# Fitting a helical minibinder to a PTS EIIA domain

The chemical problem at this site was to cover exposed hydrocarbon while satisfying the polar and charged side chains scattered through it. The target was a PTS EIIA type-4 domain-containing protein from Bacillota, and the binder was a 77-residue minibinder. All structures and outcomes here were computed, and none was measured in an assay.

Target sequence: MERDNTILIVTHGNIGKELLDSASMFIKIEQQVHVIGLYADDDINDVHKKVENFISHHDAVLILTDLLSGATTRIAALSLQYPQVEVITGMNLVMLISAIRESLNYDVKTLAAVVKKTAVEDIVNVRKRIDDEE

Starting binder sequence: SSEEELKILEKEKKNMEKQLEFVYEEYEETMEELKKVDPNDKKKREELENKAKILQKLMIWIGKQLEDVEEEIEKLQ

In silico complex, binder last:
Amino acid sequence: MERDNTILIVTHGNIGKELLDSASMFIKIEQQVHVIGLYADDDINDVHKKVENFISHHDAVLILTDLLSGATTRIAALSLQYPQVEVITGMNLVMLISAIRESLNYDVKTLAAVVKKTAVEDIVNVRKRIDDEE
Amino acid sequence: SSEEELKILEKEKKNMEKQLEFVYEEYEETMEELKKVDPNDKKKREELENKAKILQKLMIWIGKQLEDVEEEIEKLQ
């Protein structure tokens, strides 16, 4: 039973690196978490190759990206040719924290579903939440 | 400005075109590998066929995104 998932963050610019740094304020990061940024001056095919090379050296990988219709997600989606890879877009801080916290508790497909649900449920209009509970 | 917006969209279009070409090349390599697989190795053949299917779906998805960008570019002209 394989529950040792690698977390790969693929984002435009420094978003992934800064989110990982911020996540360390809330949890101890002991799992394999890696960041690949896409920068304005990059050759996009070099970034494709970098991600594909990374994936080829790991078994189960959860990829977190920033934009559904962004270059980063298109790069990550190529890795779906590997059955032990899942991609979740629209990363926020709680998504990353839950991915790290839960990475040993689930297979990659279940982990992807859990972190997506957690991330979406954390997005609320605070005015409406306060009014409803007030 | 419209000119700045158009420059950004044209860059995104070029990136999408490069990404589509990259995926197509992966698909072609997969099809070449499929030609070489032992006909009796059904597991390997199925793996390559599934890979090709995913790559085809991705090409379609990128193609739809490219159509959206081209439509936005047309609106600015």
């Amino acid at each position: 039973m394989e529950r040792d998932n690698t977390i790969l963050i693929v984002t435009h610019g420094n978003i992934g690196k800064e989110l990982l740094d911020s996540a360390s304020m809330f949890i101890k990061i002991e799992q394999q978490v890696h960041v690949i940024g896409l920068y304005a001056d990059d050759d996009i095919n070099d970034v494709h190759k970098k991600v594909e090379n990374f994936i080829s050296h790991h078994d189960a990988v959860l990829i977190l990206t920033d934009l559904l219709s962004g270059a980063t997600t298109r790069i990550a989606a190529l890795s779906l040719q590997y059955p032990q890879v899942e991609v979740i877009t629209g990363m926020n801080l709680v998504m990353l924290i839950s991915a790290i916290r839960e990475s040993l508790n689930y297979d990659v497909k279940t982990l992807a579903a859990v972190v997506k649900k957690t991330a979406v449920e954390d997005i609320v209009n605070v005015r409406k939440r306060i009014d409803d509970e007030e | 400005s419209s000119e700045e917006e158009l420059k950004i969209l044209e860059k995104e279009k070029k990136n999408m075109e490069k990404q589509l070409e990259f995926v197509y090349e992966e698909y072609e390599e997969t099809m070449e590998e499929l030609k070489k697989v032992d006909p009796n190795d059904k597991k390997k053949r199925e793996e390559l066929e599934n890979k090709a299917k995913i790559l085809q779906k991705l090409m379609i998805w990128i193609g739809k995104q490219l159509e959206d960008v081209e439509e936005e570019i047309e609106k600015l002209q």

The target presented nonpolar I44, A77, L78 and L80 alongside polar H48 and Q81 and positively charged R74, all on helices. Its L68 and S69 lay in a neighboring loop. The binder met this surface with two helices. Each variant was made from the best design so far, called the working design, and compared with it.

## N15M + Q19Y + F22N

The N15M + Q19Y + F22N variant was predicted to leave the binder far less able to bind. In its first helix, N15 had grazed target I44, Q19 had hydrogen-bonded to target H48, R74 and the A71 backbone, and F22 had covered target L78 and nearby residues. The variant could not be placed reliably, so its new contacts were unknown. Losing the Q19 amide was one plausible cause among the three changes. The starting design was retained.

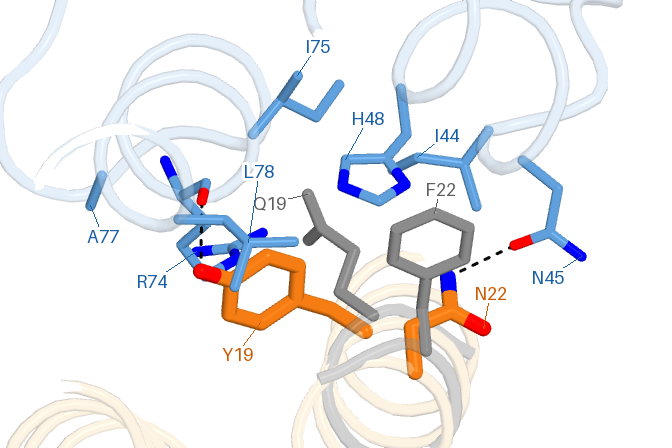
Q19Y and F22N near target H48, R74 and L78, with old side chains gray, new ones orange and target residues blue. Here and below, any dashes link polar atoms that lie close in one sampled model; the discussion ignores those that don't recur across predictions.

## F22V

The modeled complex suggested that F22V tightened binding. The phenyl ring had rested against target N45, H48, K49 and L78, whereas valine only brushed N45, H48 and L78. Binder L55, in the second helix, gained contact with target Q81. A smaller nonpolar group may have let the binder settle better against this partly polar patch. F22V entered the working design.

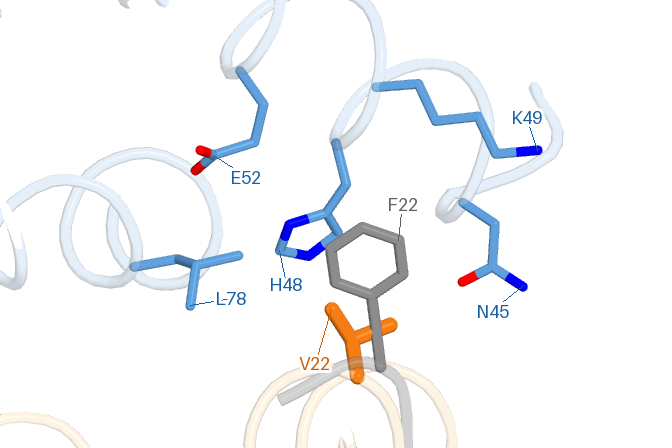
F22V beside target N45, H48, K49 and L78.

## L58V

Predicted binding rose with L58V. Leucine in the second helix had touched target A77 and L78, and the shorter valine kept only A77. Binder V23 now reached target L78, while binder W61 gained target A77 and lost L68. Removing one carbon apparently allowed the neighboring side chains to find a better fit. L58V was carried forward.

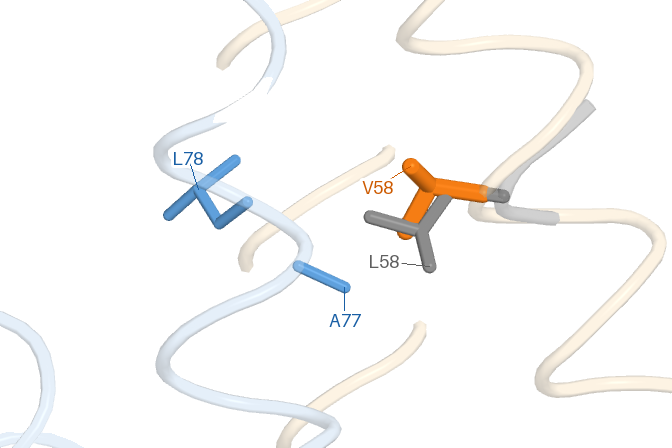
L58V facing target A77 and L78.

## V22S + I54Y

The V22S + I54Y variant was expected to bind much more weakly. Binder V22 had lain against target H48, and I54, in the second helix, against target L80 and Q81. No dependable binding geometry emerged. Serine gave up nonpolar surface and tyrosine added bulk, and either could have spoiled the fit. Neither was kept.

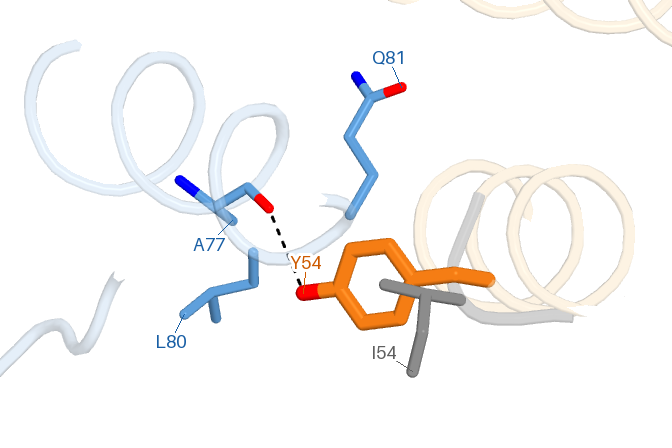
I54Y near target A77, L80 and Q81.

## E26Q + Q65G

In the model, E26Q + Q65G loosened binding. At position 26 in the first helix, glutamine preserved contact with target L78 and turned a contact with target Q81 into a hydrogen bond. In the second helix, glycine lost Q65's contact with target S69 and its hydrogen bond to target R74. That loss, along with glycine's poor helix propensity, seemed the likelier cause. The pair was dropped.

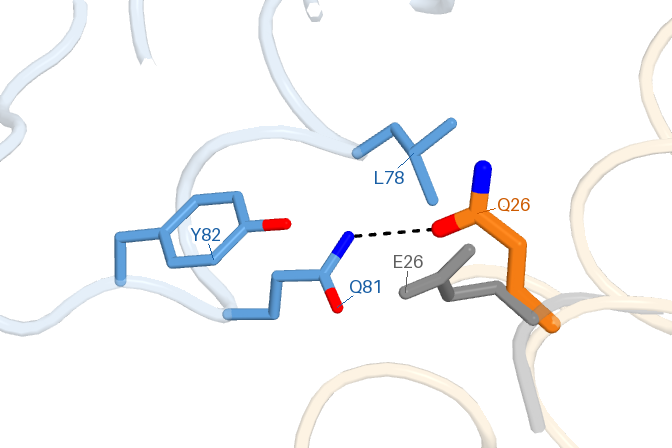
E26Q beside target L78, Q81 and Y82.

## E12D + E26K

Computed binding improved with E12D + E26K. In the first helix, the shorter D12 preserved the salt bridge to target R74, and K26 lay against target L78 and Q81 as glutamate had. These unchanged partners did not explain the gain or show which mutation supplied it. Both joined the working design.

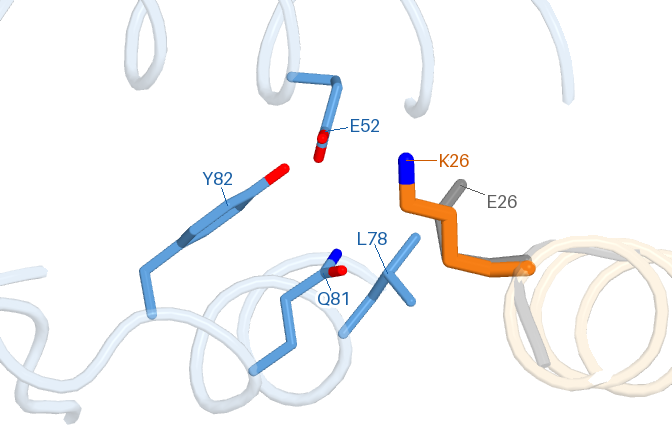
E26K near target E52, L78, Q81 and Y82.

## E71A

The E71A variant was predicted to bind about as well as the working design. Neither glutamate nor alanine at this second-helix position made lasting contact with the target, which probably explained why the charge was dispensable. E71 was retained.

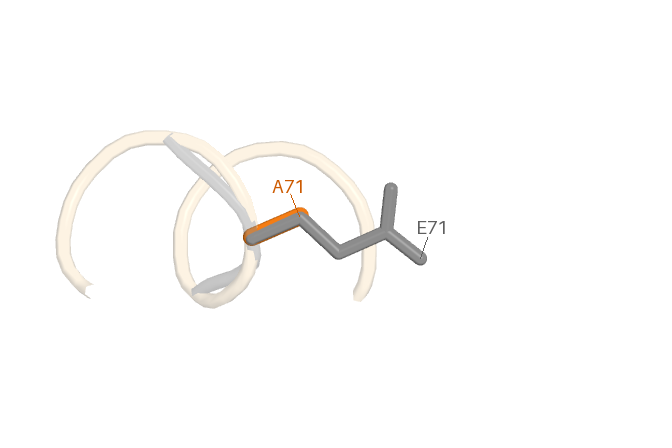
E71A, with no target residue close enough to be drawn.

## Q19F + L55F

The modeled complex indicated that Q19F + L55F greatly loosened binding. Binder F19 lay against target H48, R74, I75 and L78, but could not replace glutamine's hydrogen bonds to H48, R74 and the A71 backbone. Binder F55 added target L78 to its Q81 contact. Elsewhere, binder N15 gained a contact, while K18, V22 and K26 lost some. The rings probably covered polar groups without satisfying them and displaced their neighbors. Both were discarded.

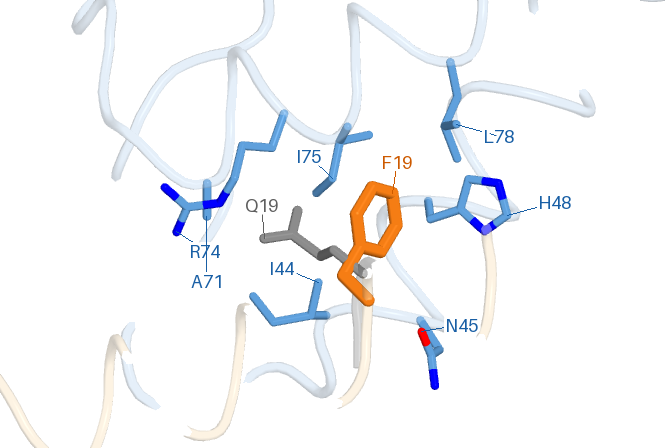
Q19F among target H48, A71, R74, I75 and L78.

## K26P + K51I

Predicted binding stayed roughly level with K26P + K51I. Binder P26 only skimmed target L78 and Q81, and I51, in the second helix, lost lysine's hydrogen bond to Q81 and made little contact there. Proline also tends to disrupt helices, so the tolerance suggested that this end of the interface was forgiving. The working design was unchanged.

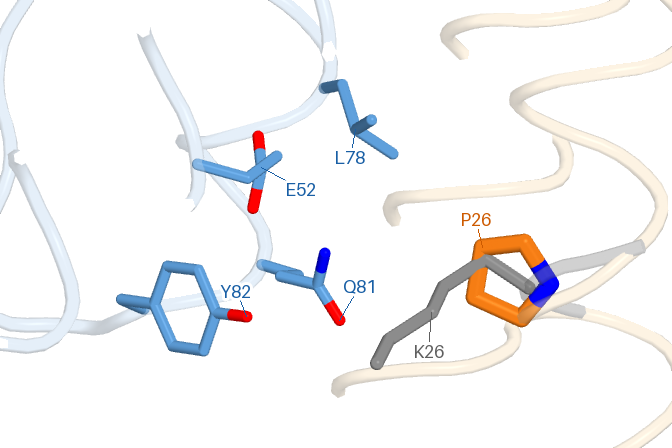
K26P near target E52, L78, Q81 and Y82.

## K51L + V58L

The K51L + V58L variant was expected to be far less able to bind. Binder L51 touched target Q81 without lysine's hydrogen bond. Binder L58 regained target L78, while binder W61 lost target A77. Since valine had outperformed leucine at 58, and losing the K51 hydrogen bond had been tolerated in the previous variant, crowding at 58 was the stronger suspect. Neither mutation was adopted.

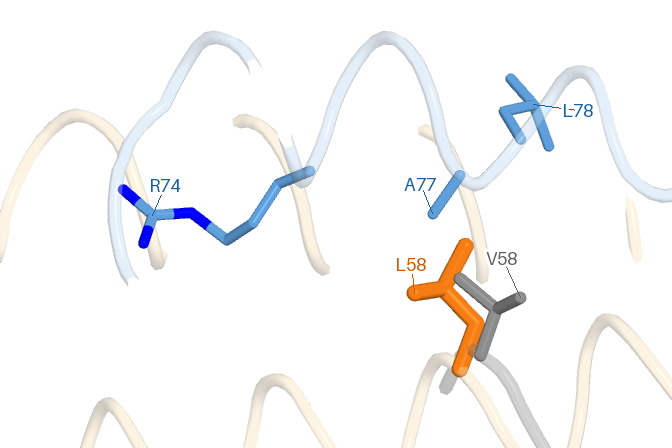
V58L beside target R74, A77 and L78.

## M16K + Q65L

Modeling suggested that M16K + Q65L loosened binding sharply. Methionine in the first helix had rested against target R74, and lysine brought a positive charge close to that arginine. Binder L65 still touched R74 but lost the hydrogen bond to it and the contact with target S69. Repulsion and the missing polar partner may both have contributed. The pair was set aside.

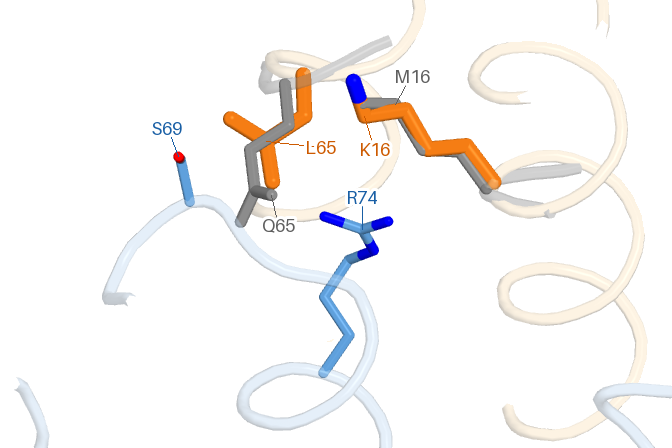
Q65L and M16K near target S69 and R74.

## V23G + K51R + W61M

Binding was predicted to rise with V23G + K51R + W61M. In the first helix, G23 kept only a trace of valine's contact with target L78. In the second, R51 lay along target Q81 and Y82 without lysine's hydrogen bond, and M61 merely grazed target A77, where tryptophan had covered T73 and A77. Binder V22 and V58 both gained target L78, while K26 drew away from L78 and Q81. Reduced bulk may have seated the two valines better, though no mutation could be credited alone. All three were carried forward.

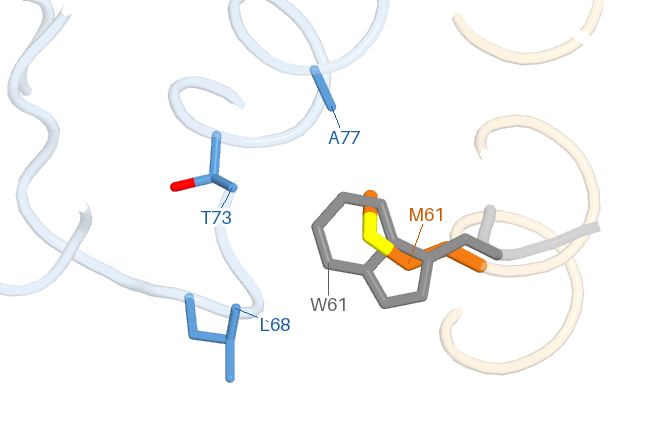
W61M near target L68, T73 and A77.

## K18D + L55F

The K18D + L55F variant was predicted to bind less well. In the first helix, D18 touched target I44 as lysine had, and binder F55 again added target L78 to its Q81 contact. Aspartate offers little hydrocarbon to an isoleucine, and the ring may have crowded L78, but the contacts did not settle the cause. K18 and L55 stayed.

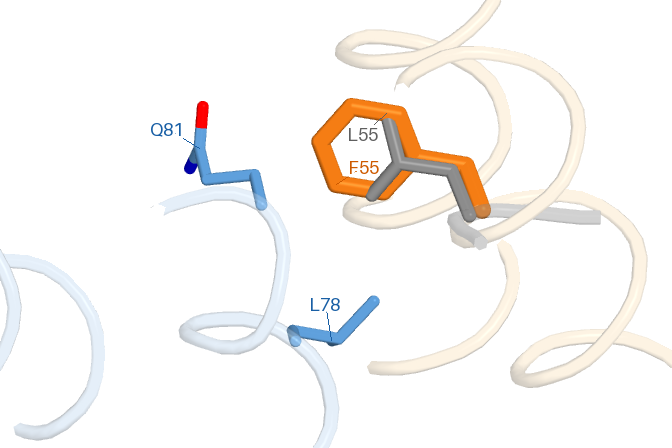
L55F beside target L78 and Q81.

## I62K

The model suggested that I62K alone severely loosened binding. Isoleucine in the second helix had lain against target R74, and the lysine variant found no trustworthy placement. Replacing hydrocarbon with a positive charge beside arginine probably incurred both repulsion and a cost for shedding water. I62 was retained.

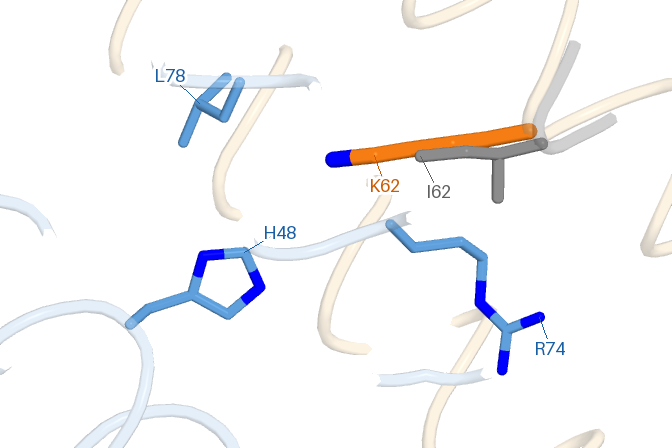
I62K near target H48, R74 and L78.

## M16A + K26D

Computed binding strengthened with M16A + K26D. Binder A16 still touched target R74 despite its small size. Binder K26 had only brushed target E52 and Q81, whereas D26 hydrogen-bonded to Q81. Binder N15 gained target I44, and binder I62 gained target L78. The new bond, a closer fit or both could have been responsible. The pair entered the working design.

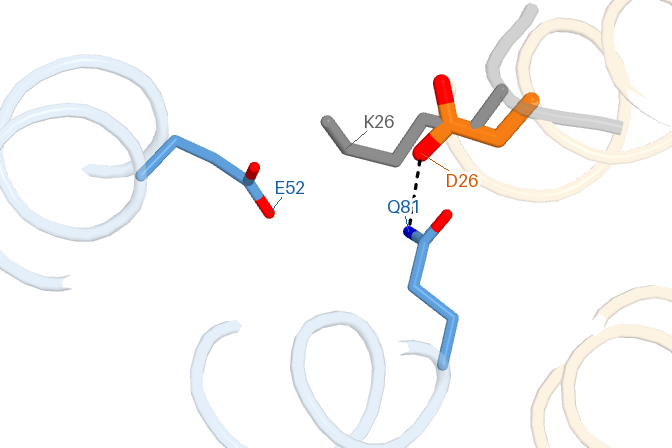
K26D near target E52 and Q81.

## E71A + K75A

The E71A + K75A variant was expected to bind about equally well. Neither second-helix position engaged the target before or after. Binder N15 lost target I44, and binder D26 came near the like charge of target E52, with no clear net effect. The mutations were not kept.

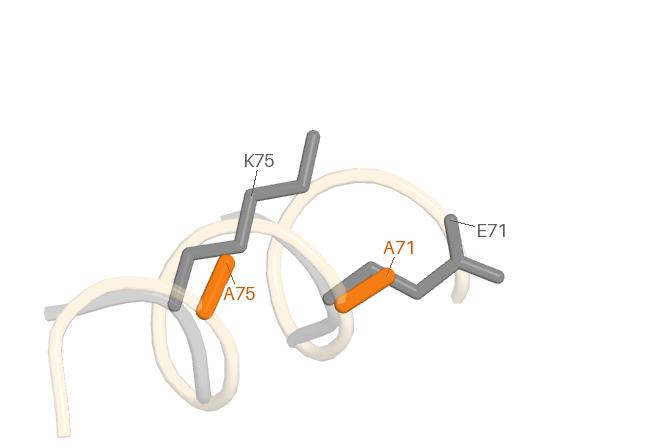
E71A and K75A, with no target residue near enough to show.

## N15D

The modeled complex showed essentially no change in binding with N15D. Aspartate, similar in shape to asparagine, preserved the first-helix contact with target I44. It formed no salt bridge with target R74, so the added charge apparently had little to do. N15 remained.

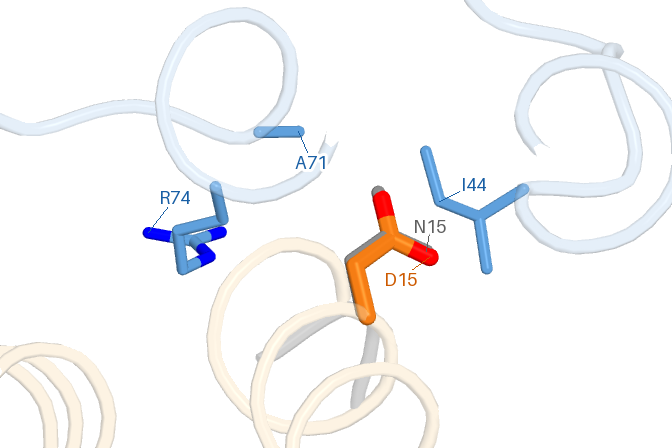
N15D near target I44, A71 and R74.

## Q65T

Predicted binding dropped with Q65T. Binder Q65 had hydrogen-bonded to target R74 and the L68 backbone while lying against S69 and R74. Threonine kept only the hydrogen bond to R74. It was probably too short to span arginine and loop together, so Q65 was retained.

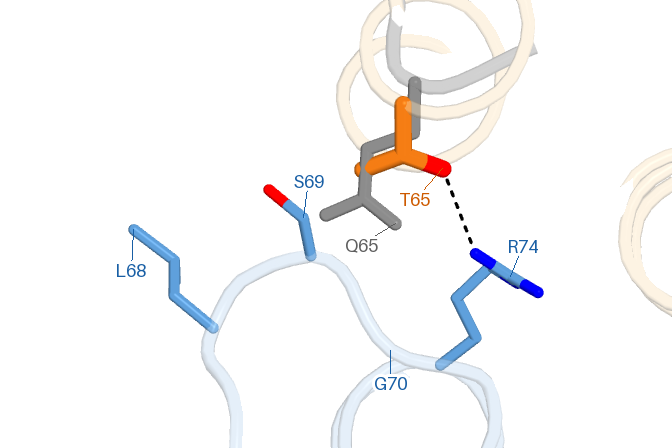
Q65T beside target L68, S69, G70 and R74.

## Y24K

The Y24K variant was predicted to be about as able to bind as the working design. Neither side chain at this first-helix position held a contact with the target, consistent with the lack of effect. Y24 stayed.

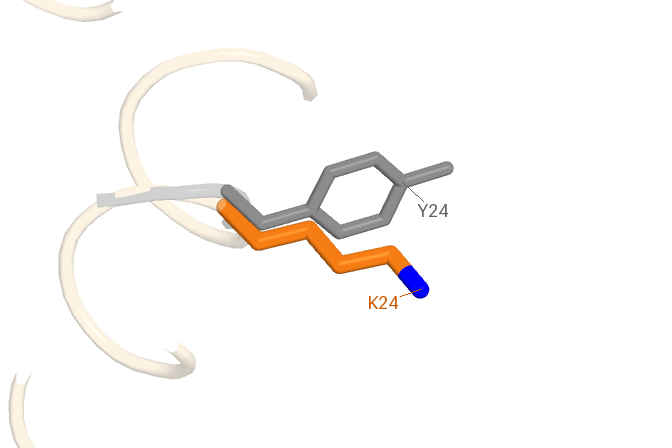
Y24K, with no target residue within drawing range.

## The final design and the target's preferences

The best design overall was the one established by M16A + K26D. Relative to the start, it carried E12D + M16A + F22V + V23G + E26D + K51R + L58V + W61M. It was predicted to bind far better, with a confidently modeled interface.

Final binder sequence: SSEEELKILEKDKKNAEKQLEVGYEDYEETMEELKKVDPNDKKKREELENRAKILQKVMIMIGKQLEDVEEEIEKLQ

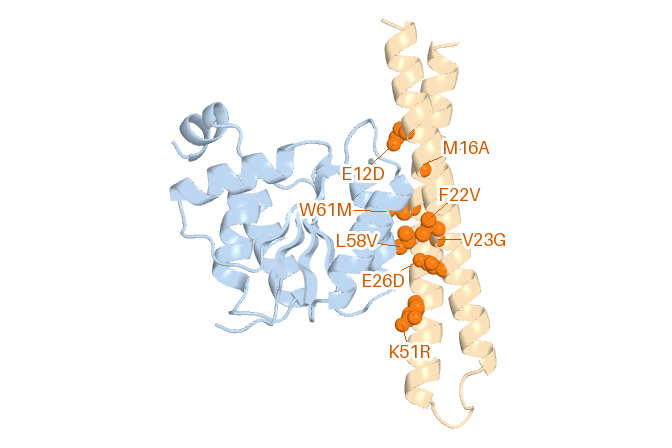
The final complex, with the target pale blue, the binder pale orange and side chains that differ from the start shown as orange spheres.

The predictions favored surrounding target R74 with complementary groups: an acid at binder position 12, nonpolar side chains at 16 and 62, and glutamines at 19 and 65. Those amides also hydrogen-bonded to the target backbone at A71 and L68. Shortening binder Q65 weakened modeled binding on its own, while the case for Q19 rested on combined mutations.

Over target H48, A77 and L78, the predictions favored compact nonpolar residues, with valine at binder positions 22 and 58 each supported by a single mutation. Binder I54 and L55 covered the patch around target L80 and Q81, and binder N15 and K18 flanked target I44. Binder positions 26 and 51, near target Q81, accepted varied chemistry, while 24, 71 and 75 appeared to matter little.

The features to avoid, by these predictions, were positive charge beside target R74, loss of the two glutamines' hydrogen bonds, and extra bulk around target L78. Aromatic replacements at binder positions 19, 54 and 55 appeared only in variants with weaker predicted binding, although always alongside other mutations.